The surface covered by the binder lay on an XRE family transcriptional regulator, where two short loops and their adjoining helices formed a partly nonpolar patch bordered by polar and charged residues. The binder was an 87-residue helical minibinder that met this patch mainly through its second and third helices. All structures and binding outcomes described here were computed, not measured.

Target sequence: MERIDASRLSLNEVFGVVATAEVGVYRVHCNVADTAGEIYDCEYISRPDDLHGLNPTIRRWLDDHPDYSIVPYTPPADEDIRRLMPSLTARQLRLGLMDAGITSTEVVAAIEKMPTERDRKTTAVEWEYATNFERCHPLITAIGNFLGLTNAQIDLMWRSASQI

Starting binder sequence: SYQIELNKEQYIRILKSKIEEAQKKIEELEELIESGEGGDIEELEEELEIAKAKKKKYEVLLELAKKMPGMTDEEKAKFFKDRMALD

The predicted pose of the binder on its target:
């Protein structure tokens, strides 16, 4: 198609507008007619300077409806993100800690600060013998608490170690 | 890209400054403890432990900032923004 038949493109109804992480970029839930004349509901990602397809029509609609309620962006929950992070091998974890300047003495000290004898003993065994660690493993929480690191700071170490 | 690089260098400089501040605080507390001056020795020793822990925290963060090659631009921006609030 050398030219799009713009006479068939239409924005028939807007059901909702949701902000994204990018300022000015919206996910628009709407009913549309495409260049082939087919009518359907879709989730349209509208960028402010995109001149293609229905985007100019959607941007005009947004300009014409400045009072339309836009659902604010809600990022994924941090615990969901962390559940999806790859596990580390014991080698990756130990090297990642070493690269961050975290010594085995400090790891042992962090374990010793855990609240129960069972947790201290179990975690010490896992530090010594486990072959893989999940991001949410209690050892990782213990290290973060001992050093005063936030979960975001631990996430950085984790991602760096996963590439070793 | 340019904004991320400027924030990284600024963040590293702030961390180095915080490490120096913590080291100076450690030295001041050690002198007070050795001299026997000031009030409660246990309180001074507690302050010393806190200063040493702060120094270690900033040293770990400094090493992490140096090793950011596996991060997306969004993750880098969040990392530097969160770290700019170190006080």
């Amino acid at each position: 198609m050398e030219r799009i038949d713009a006479s068939r493109l239409s924005l028939n109804e807007v059901f909702g507008v949701v902000a994204t992480a990018e300022v000015g970029v919206y996910r628009v839930h709407c009913n549309v007619a495409d260049t082939a004349g087919e009518i359907y509901d879709c989730e349209y990602i509208s960028r402010p300077d995109d001149l293609h397809g229905l985007n100019p029509t959607i941007r005009r609609w947004l300009d014409d409806h400045p009072d339309y309620s836009i659902v604010p962006y809600t990022p994924p929950a941090d615990e969901d993100i962390r559940r999806l992070m790859p596990s580390l091998t014991a080698r990756q974890l130990r090297l990642g800690l070493m690269d961050a300047g975290i010594t085995s003495t400090e790891v042992v000290a962090a374990i010793e600060k855990m609240p129960t004898e069972r947790d201290r003993k179990t975690t010490a065994v896992e530090w010594e013998y486990a072959t893989n660690f999940e991001r949410c493993h209690p050892l990782i929480t213990a290290i973060g608490n001992f050093l005063g690191l936030t979960n975001a700071q631990i996430d950085l170490m984790w991602r760096s170690a996963s590439q070793i | 890209s340019y904004q991320i690089e400027l924030n990284k260098e600024q963040y590293i400089r702030i961390l180095k400054s915080k490490i120096e501040e913590a080291q100076k605080k450690i030295e001041e507390l050690e002198e007070l403890i050795e001299s026997g001056e000031g009030g409660d020795i246990e309180e001074l020793e507690e302050e010393l432990e806190i200063a040493k822990a702060k120094k270690k925290k900033y040293e770990v963060l400094l090493e992490l900032a140096k090793k950011m090659p596996g991060m997306t631009d969004e993750e880098k921006a969040k990392f530097f923004k969160d770290r700019m609030a170190l006080d």

Each step made one substitution in the baseline, meaning the best design up to that point, and was judged against it. A substitution was carried forward only where this is stated.

## Step 1: Asp82

Binder aspartate 82, a third-helix residue with no consistent target contact, was changed to serine. The substitution was predicted to impair binding. The variant could not be placed reliably on the target, and the contacts did not explain why.

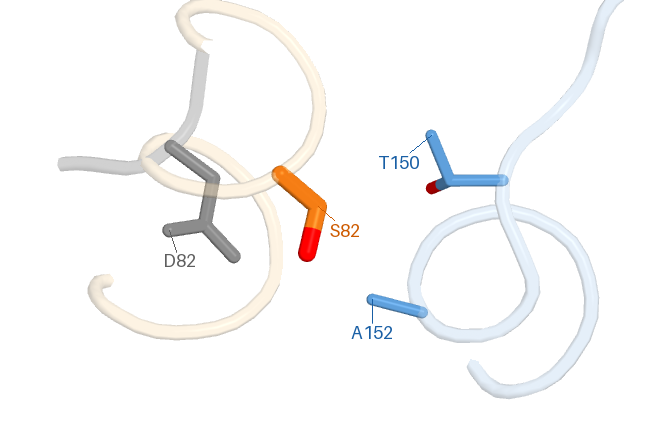
Aspartate 82 (gray) to serine (orange), overlaid on the baseline pose, with target Thr150 and Ala152 in blue. The close-ups each come from a single predicted structure, whose polar contacts are dashed; a bond that most other predictions lack is treated as absent in the text.

## Step 2: Glu63

In the second helix, binder glutamate 63 rested against target Ala100 and was changed to lysine. Predicted binding improved, and the variant became the baseline. Lys63 touched both Ala100 and Gly101 of the target, while binder Leu61 gained target Leu149 and binder Leu64 lost Ala100. A positive charge may have suited the neighborhood of target Asp99 better than a negative one.

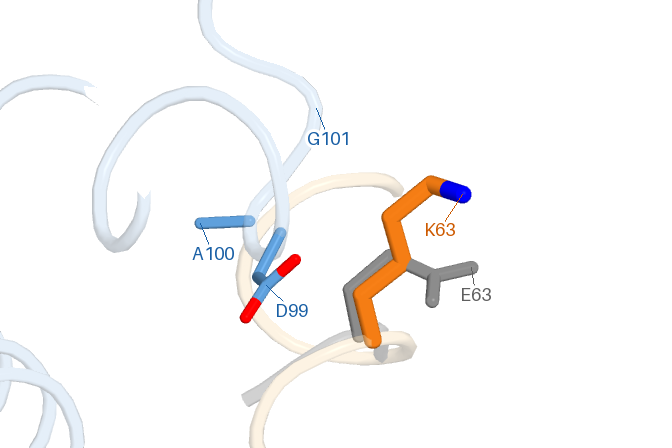
Glutamate 63 to lysine, beside target Asp99, Ala100 and Gly101.

## Step 3: Lys57

Binder lysine 57, in the second helix, lay against target Gly148 and hydrogen-bonded to its backbone. Changing it to glutamate was predicted to impair binding severely. No dependable bound arrangement emerged. The loop's backbone carbonyls probably favored a positive hydrogen-bond donor over a carboxylate.

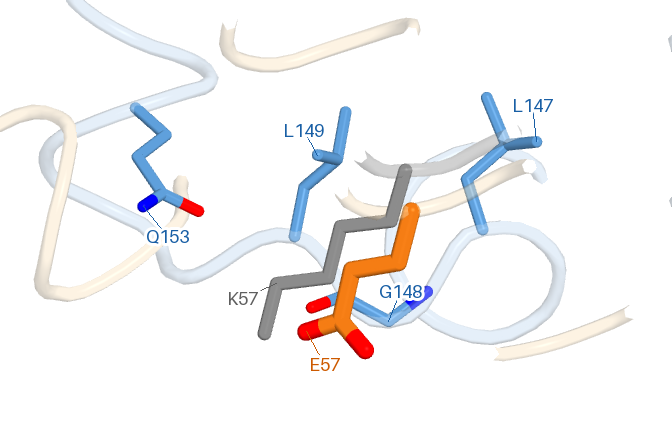
Lysine 57 to glutamate, overlaid on the baseline pose near target Leu147, Gly148 and Leu149.

## Step 4: Lys56

Binder lysine 56 was changed to tyrosine. From the second helix, the lysine had formed a salt bridge with target Glu106 and a hydrogen bond to the backbone of target Gly101. A large impairment of binding was predicted, and the variant's position was uncertain. A neutral, rigid ring presumably could not reproduce the interactions of the flexible, charged side chain.

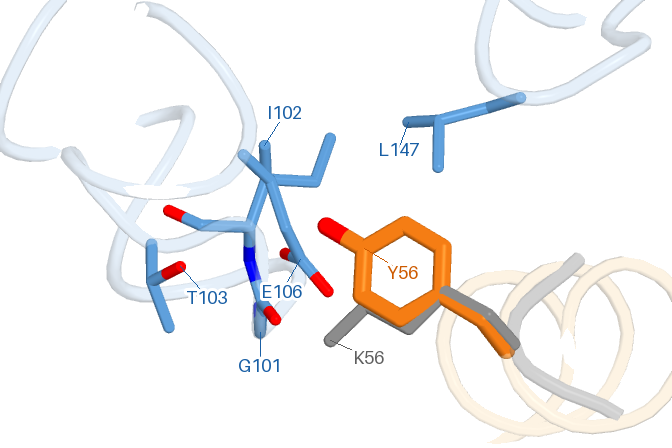
Lysine 56 to tyrosine, overlaid on the baseline pose near target Gly101, Ile102 and Glu106.

## Step 5: Leu61

Binder leucine 61, which contacted target Leu149 and Gln153 from the second helix, was changed to phenylalanine. This greatly impaired predicted binding and left no trustworthy model of the complex. Both residues are nonpolar, so the ring's bulk or shape was the likely difficulty.

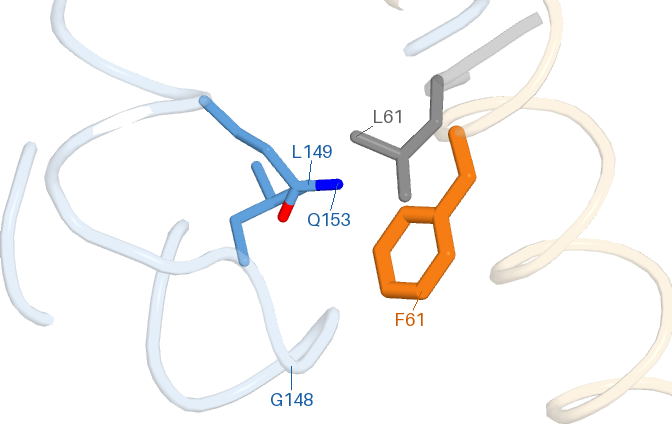
Leucine 61 to phenylalanine, with target Gly148, Leu149 and Gln153.

## Step 6: Val60

Valine 60 of the binder's second helix sat against target Ile102 and Leu149 and was changed to glutamate. Binding was predicted to be strongly impaired. The variant had no well-defined placement, plausibly because burying a charge between nonpolar side chains costs it the surrounding water without offering a partner.

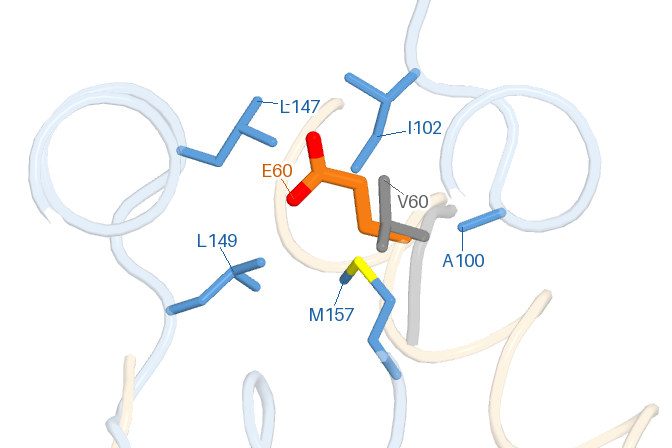
Valine 60 to glutamate, overlaid on the baseline pose among target Ile102, Leu149 and Met157.

## Step 7: Lys67

Binder lysine 67, in the loop after the second helix, formed a salt bridge with target Asp99. Its change to asparagine was predicted to improve binding and was carried forward. Asn67 only grazed target Asp99 and Ser160, while binder Leu64 regained target Ala100. The restored nonpolar contact may have outweighed the salt bridge, since such pairs often contribute little when exposed to water.

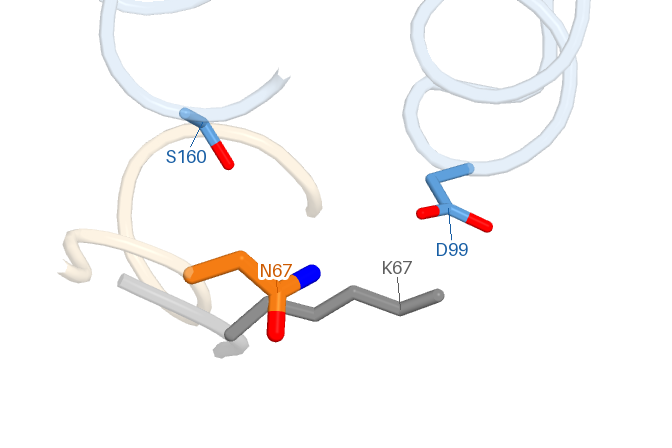
Lysine 67 to asparagine, with target Asp99 and Ser160.

## Step 8: Ala65

Binder alanine 65, in marginal contact with target Leu156 from the second helix, was changed to threonine. Predicted binding was essentially unchanged, and the baseline kept alanine. Thr65 likewise only brushed Leu156, although binder Met71 gained contact with target Arg159. The position seemed peripheral enough to accept a slightly larger residue.

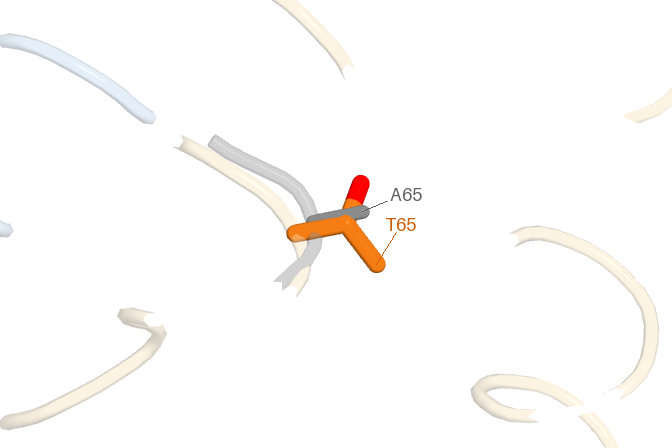
Alanine 65 to threonine, with no target residue near enough to be drawn.

## Step 9: Phe79

In the third helix, binder phenylalanine 79 lay across target Gln153 and Leu156. Changing it to leucine impaired predicted binding. Leu79 retained only Leu156, which binder Glu75 now also touched. Binder Leu64, Met68 and Pro69 lost their respective contacts with target Ala100, Leu156 and Ser160, suggesting that the broad ring had helped seat neighboring parts of the interface.

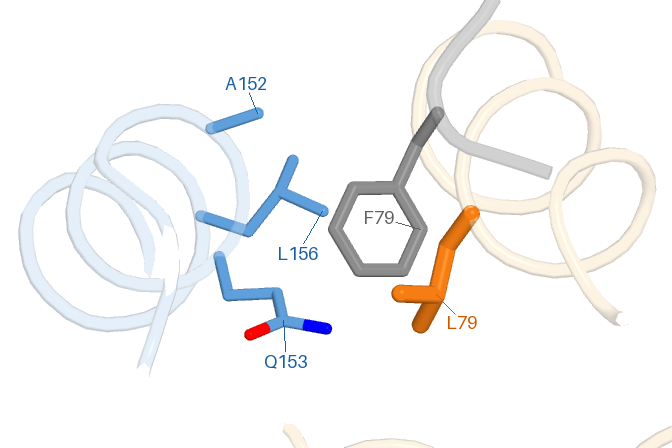
Phenylalanine 79 to leucine, beside target Ala152, Gln153 and Leu156.

## Step 10: Leu64

Binder leucine 64 was changed to glutamate at a second-helix position nestled against target Ala100, Leu156 and Met157. The predicted impairment of binding was large, and the complex could not be modelled with confidence. A carboxylate was probably a poor match for these nonpolar neighbors.

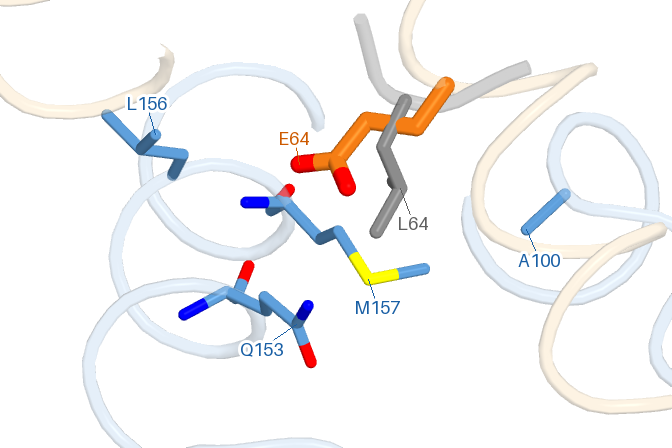
Leucine 64 to glutamate, among target Ala100, Leu156 and Met157.

## Step 11: Val60

Binder valine 60, still against target Ile102 and Leu149, was changed to alanine. This was predicted to impair binding sharply, with no reliable placement on the target. Because alanine adds no charge, the result suggested that the position needed enough nonpolar volume to fill the space.

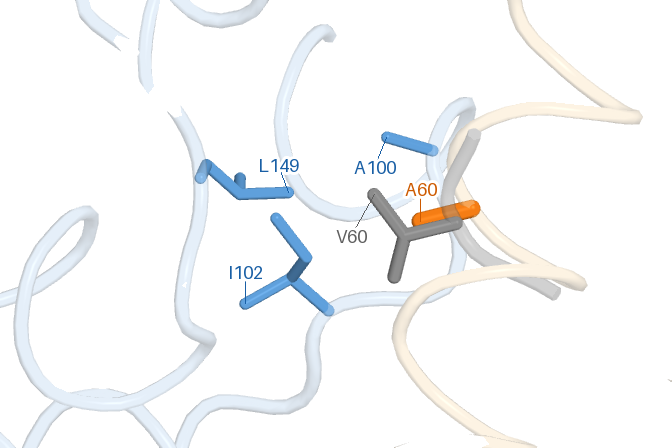
Valine 60 to alanine, overlaid on the baseline pose near target Ala100, Ile102 and Leu149.

## Step 12: Tyr11

Tyrosine 11, in the binder's first helix, made only glancing contact with target Gln153 and was changed to threonine. Binding was predicted to be impaired. Thr11 had no persistent target contact, binder Leu64 lost target Ala100 and Leu156, and binder Met68 also lost Leu156. The tyrosine may have acted indirectly, supporting the residues that faced the target.

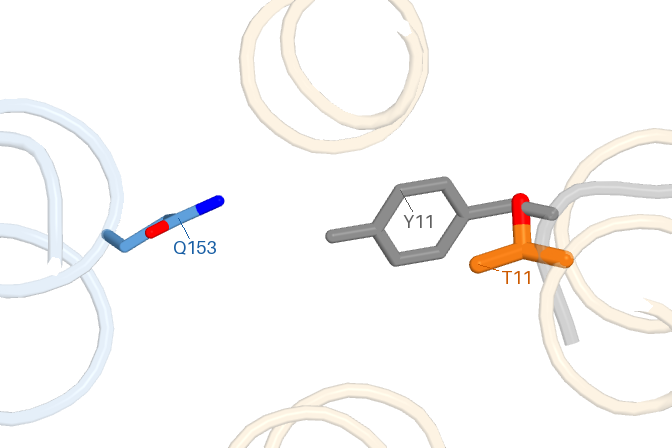
Tyrosine 11 to threonine, with target Gln153.

## Step 13: Val60

The substitution of binder valine 60 to glutamate was repeated, now alongside Asn67, with the valine touching target Ile102 and Leu149 as before. Predicted binding was again severely impaired, and the bound arrangement was unresolved. The altered loop apparently did nothing to make a charge acceptable here.

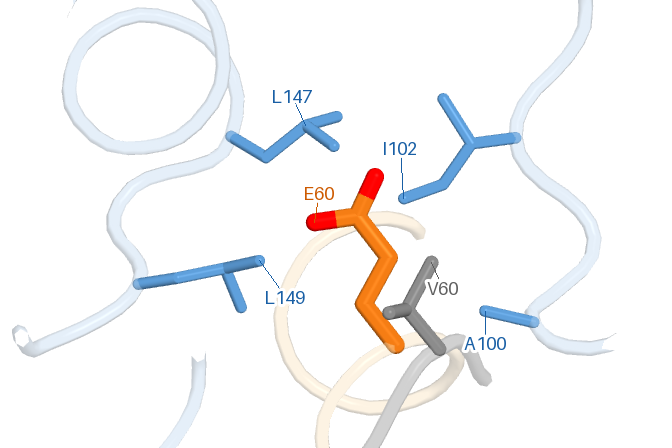
Valine 60 to glutamate, overlaid on the baseline pose near target Ile102, Leu147 and Leu149.

## Step 14: Arg83

Binder arginine 83, in the third helix, was changed to asparagine. The arginine had touched target Gln153 in the starting design but had no stable contact in this baseline. An improvement in binding was predicted, and the substitution was kept. Asn83 hydrogen-bonded to Gln153, so a short amide may have paired with it more readily than the long, mobile arginine.

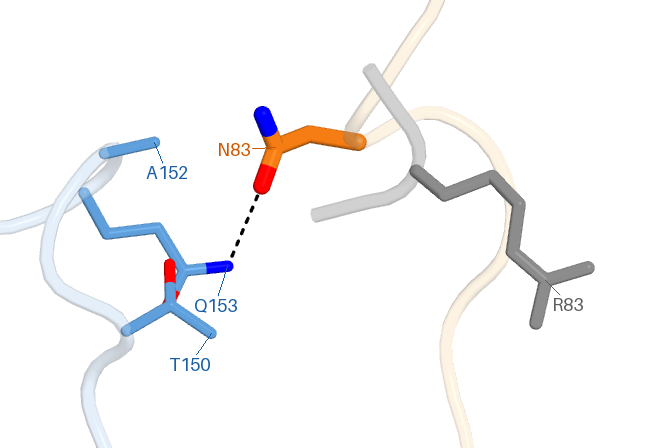
Arginine 83 to asparagine, beside target Thr150, Ala152 and Gln153.

## Step 15: Pro69

Binder proline 69, a loop residue resting on target Ser160 and Gln163, was changed to glutamine. The substitution was predicted to improve binding greatly and entered the baseline. Gln69 lay against Ser160 and hydrogen-bonded to it through the binder backbone, including a link between the two main chains. The backbone of binder Asn67 also bonded to Ser160, and binder Lys78 formed a salt bridge with target Asp78. Binder Met68 lost target Leu156, and binder Asn83 lost its hydrogen bond to target Gln153.

Proline lacks a backbone amide hydrogen and restricts the chain's shape. The gain may therefore have owed more to removing proline than to the glutamine side chain.

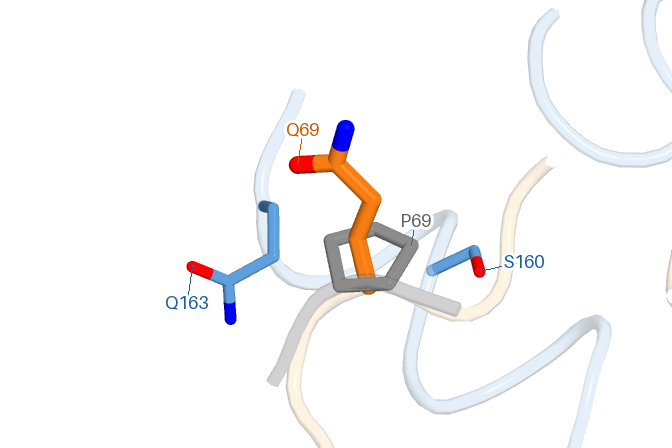
Proline 69 to glutamine, with target Ser160 and Gln163.

## Step 16: Lys57

Binder lysine 57, now touching target Gly148 without a hydrogen bond, was again changed to glutamate. Predicted binding was heavily impaired. Glu57 still touched Gly148, and binder Met68, Gln69 and Glu75 gained contacts with target Leu156, Gln163 and Arg159, respectively. These contacts did not account for the loss, which more likely reflected a negative charge near the loop's carbonyl oxygens.

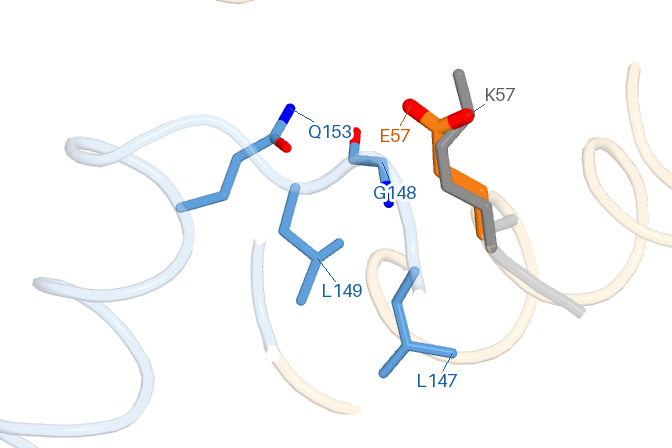
Lysine 57 to glutamate, beside target Leu147, Gly148 and Leu149.

## Step 17: Val60

Binder valine 60, the partner of target Ile102 and Leu149, was changed to phenylalanine. A large impairment of binding was predicted. The ring kept both partners and also reached target Ala100, Leu147 and Met157. Despite further gains elsewhere, binder Lys56 lost its close packing with target Glu106, binder Lys63 lost target Gly101, and binder Gln69 lost a backbone hydrogen bond to target Ser160. An oversized side chain may have touched more of the target while wedging the surrounding interface out of position.

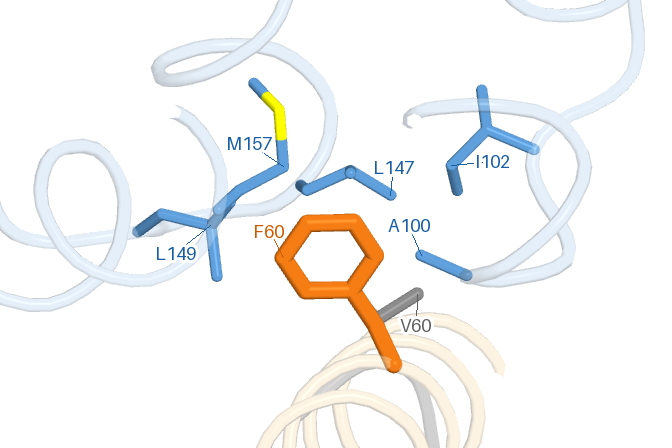
Valine 60 to phenylalanine, among target Ala100, Ile102, Leu147, Leu149 and Met157.

## Step 18: Lys56

Binder lysine 56, still linking target Glu106 and the Gly101 backbone, was changed to asparagine. This was predicted to impair binding greatly. Asn56 hydrogen-bonded to Glu106, but the salt bridge and backbone bond were gone, and binder Lys63 lost target Gly101. Together with the tyrosine result, this suggested a need for both the reach and the charge of lysine.

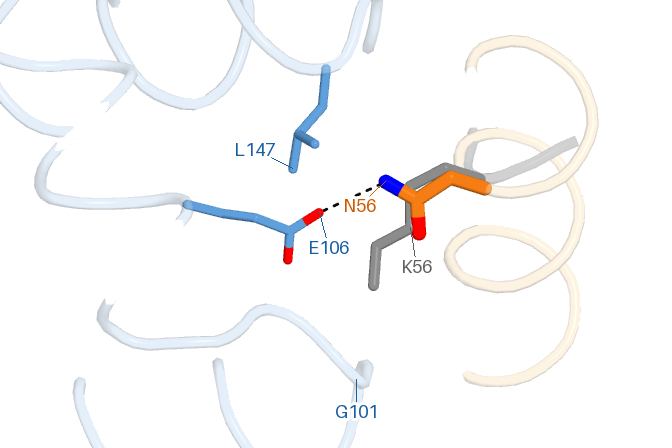
Lysine 56 to asparagine, with target Gly101, Glu106 and Leu147.

## The resulting design and the target's preferences

The best design was the one from step 15, which combined glutamate 63 to lysine, lysine 67 to asparagine, proline 69 to glutamine and arginine 83 to asparagine. Its predicted binding was greatly improved over the start, and its interface was modelled with confidence.

Final binder sequence: SYQIELNKEQYIRILKSKIEEAQKKIEELEELIESGEGGDIEELEEELEIAKAKKKKYEVLLKLAKNMQGMTDEEKAKFFKDNMALD

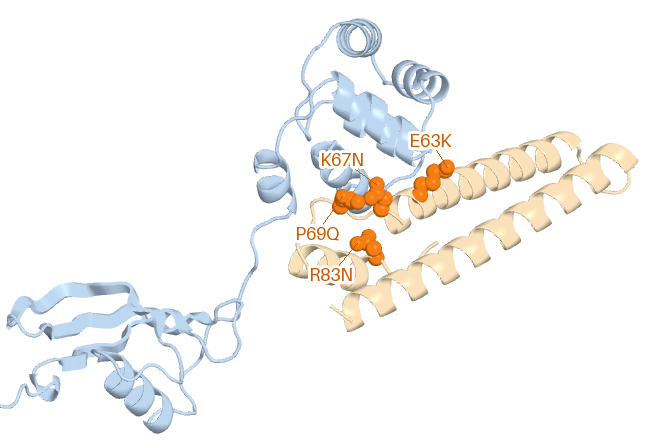
The whole final complex, with the target in pale blue, the binder in pale orange and side chains that differ from the start as orange spheres.

The predictions favored a closely fitted nonpolar center. Binder Val60 met target Ile102 and Leu149, binder Leu61 met target Leu149 and Gln153, and binder Leu64 met target Ala100, Leu156 and Met157. Beside these branched aliphatic residues, the aromatic ring of binder Phe79 covered target Ala152, Gln153 and Leu156.

Around that center, the predictions favored lysines at binder position 56 for target Glu106 and Gly101, at 57 for target Gly148, and at 63 near target Ala100 and Gly101. They also favored a binder loop, here containing Asn67 and Gln69, whose backbone could hydrogen-bond to target Ser160. Asparagine was preferred to arginine at binder position 83, although its hydrogen bond did not persist. Salt bridges from binder Glu75 and Lys78 to target Arg159 and Asp78, respectively, appeared in the final model but were not tested by substitution.

The binder changes most strongly disfavored in the predictions were a negative charge at 57, 60 or 64, an aromatic ring at 60 or 61, a smaller side chain at 60, and a neutral replacement for Lys56. Shrinking Phe79 or Tyr11, or changing aspartate 82 to serine, carried a lesser but clear predicted cost.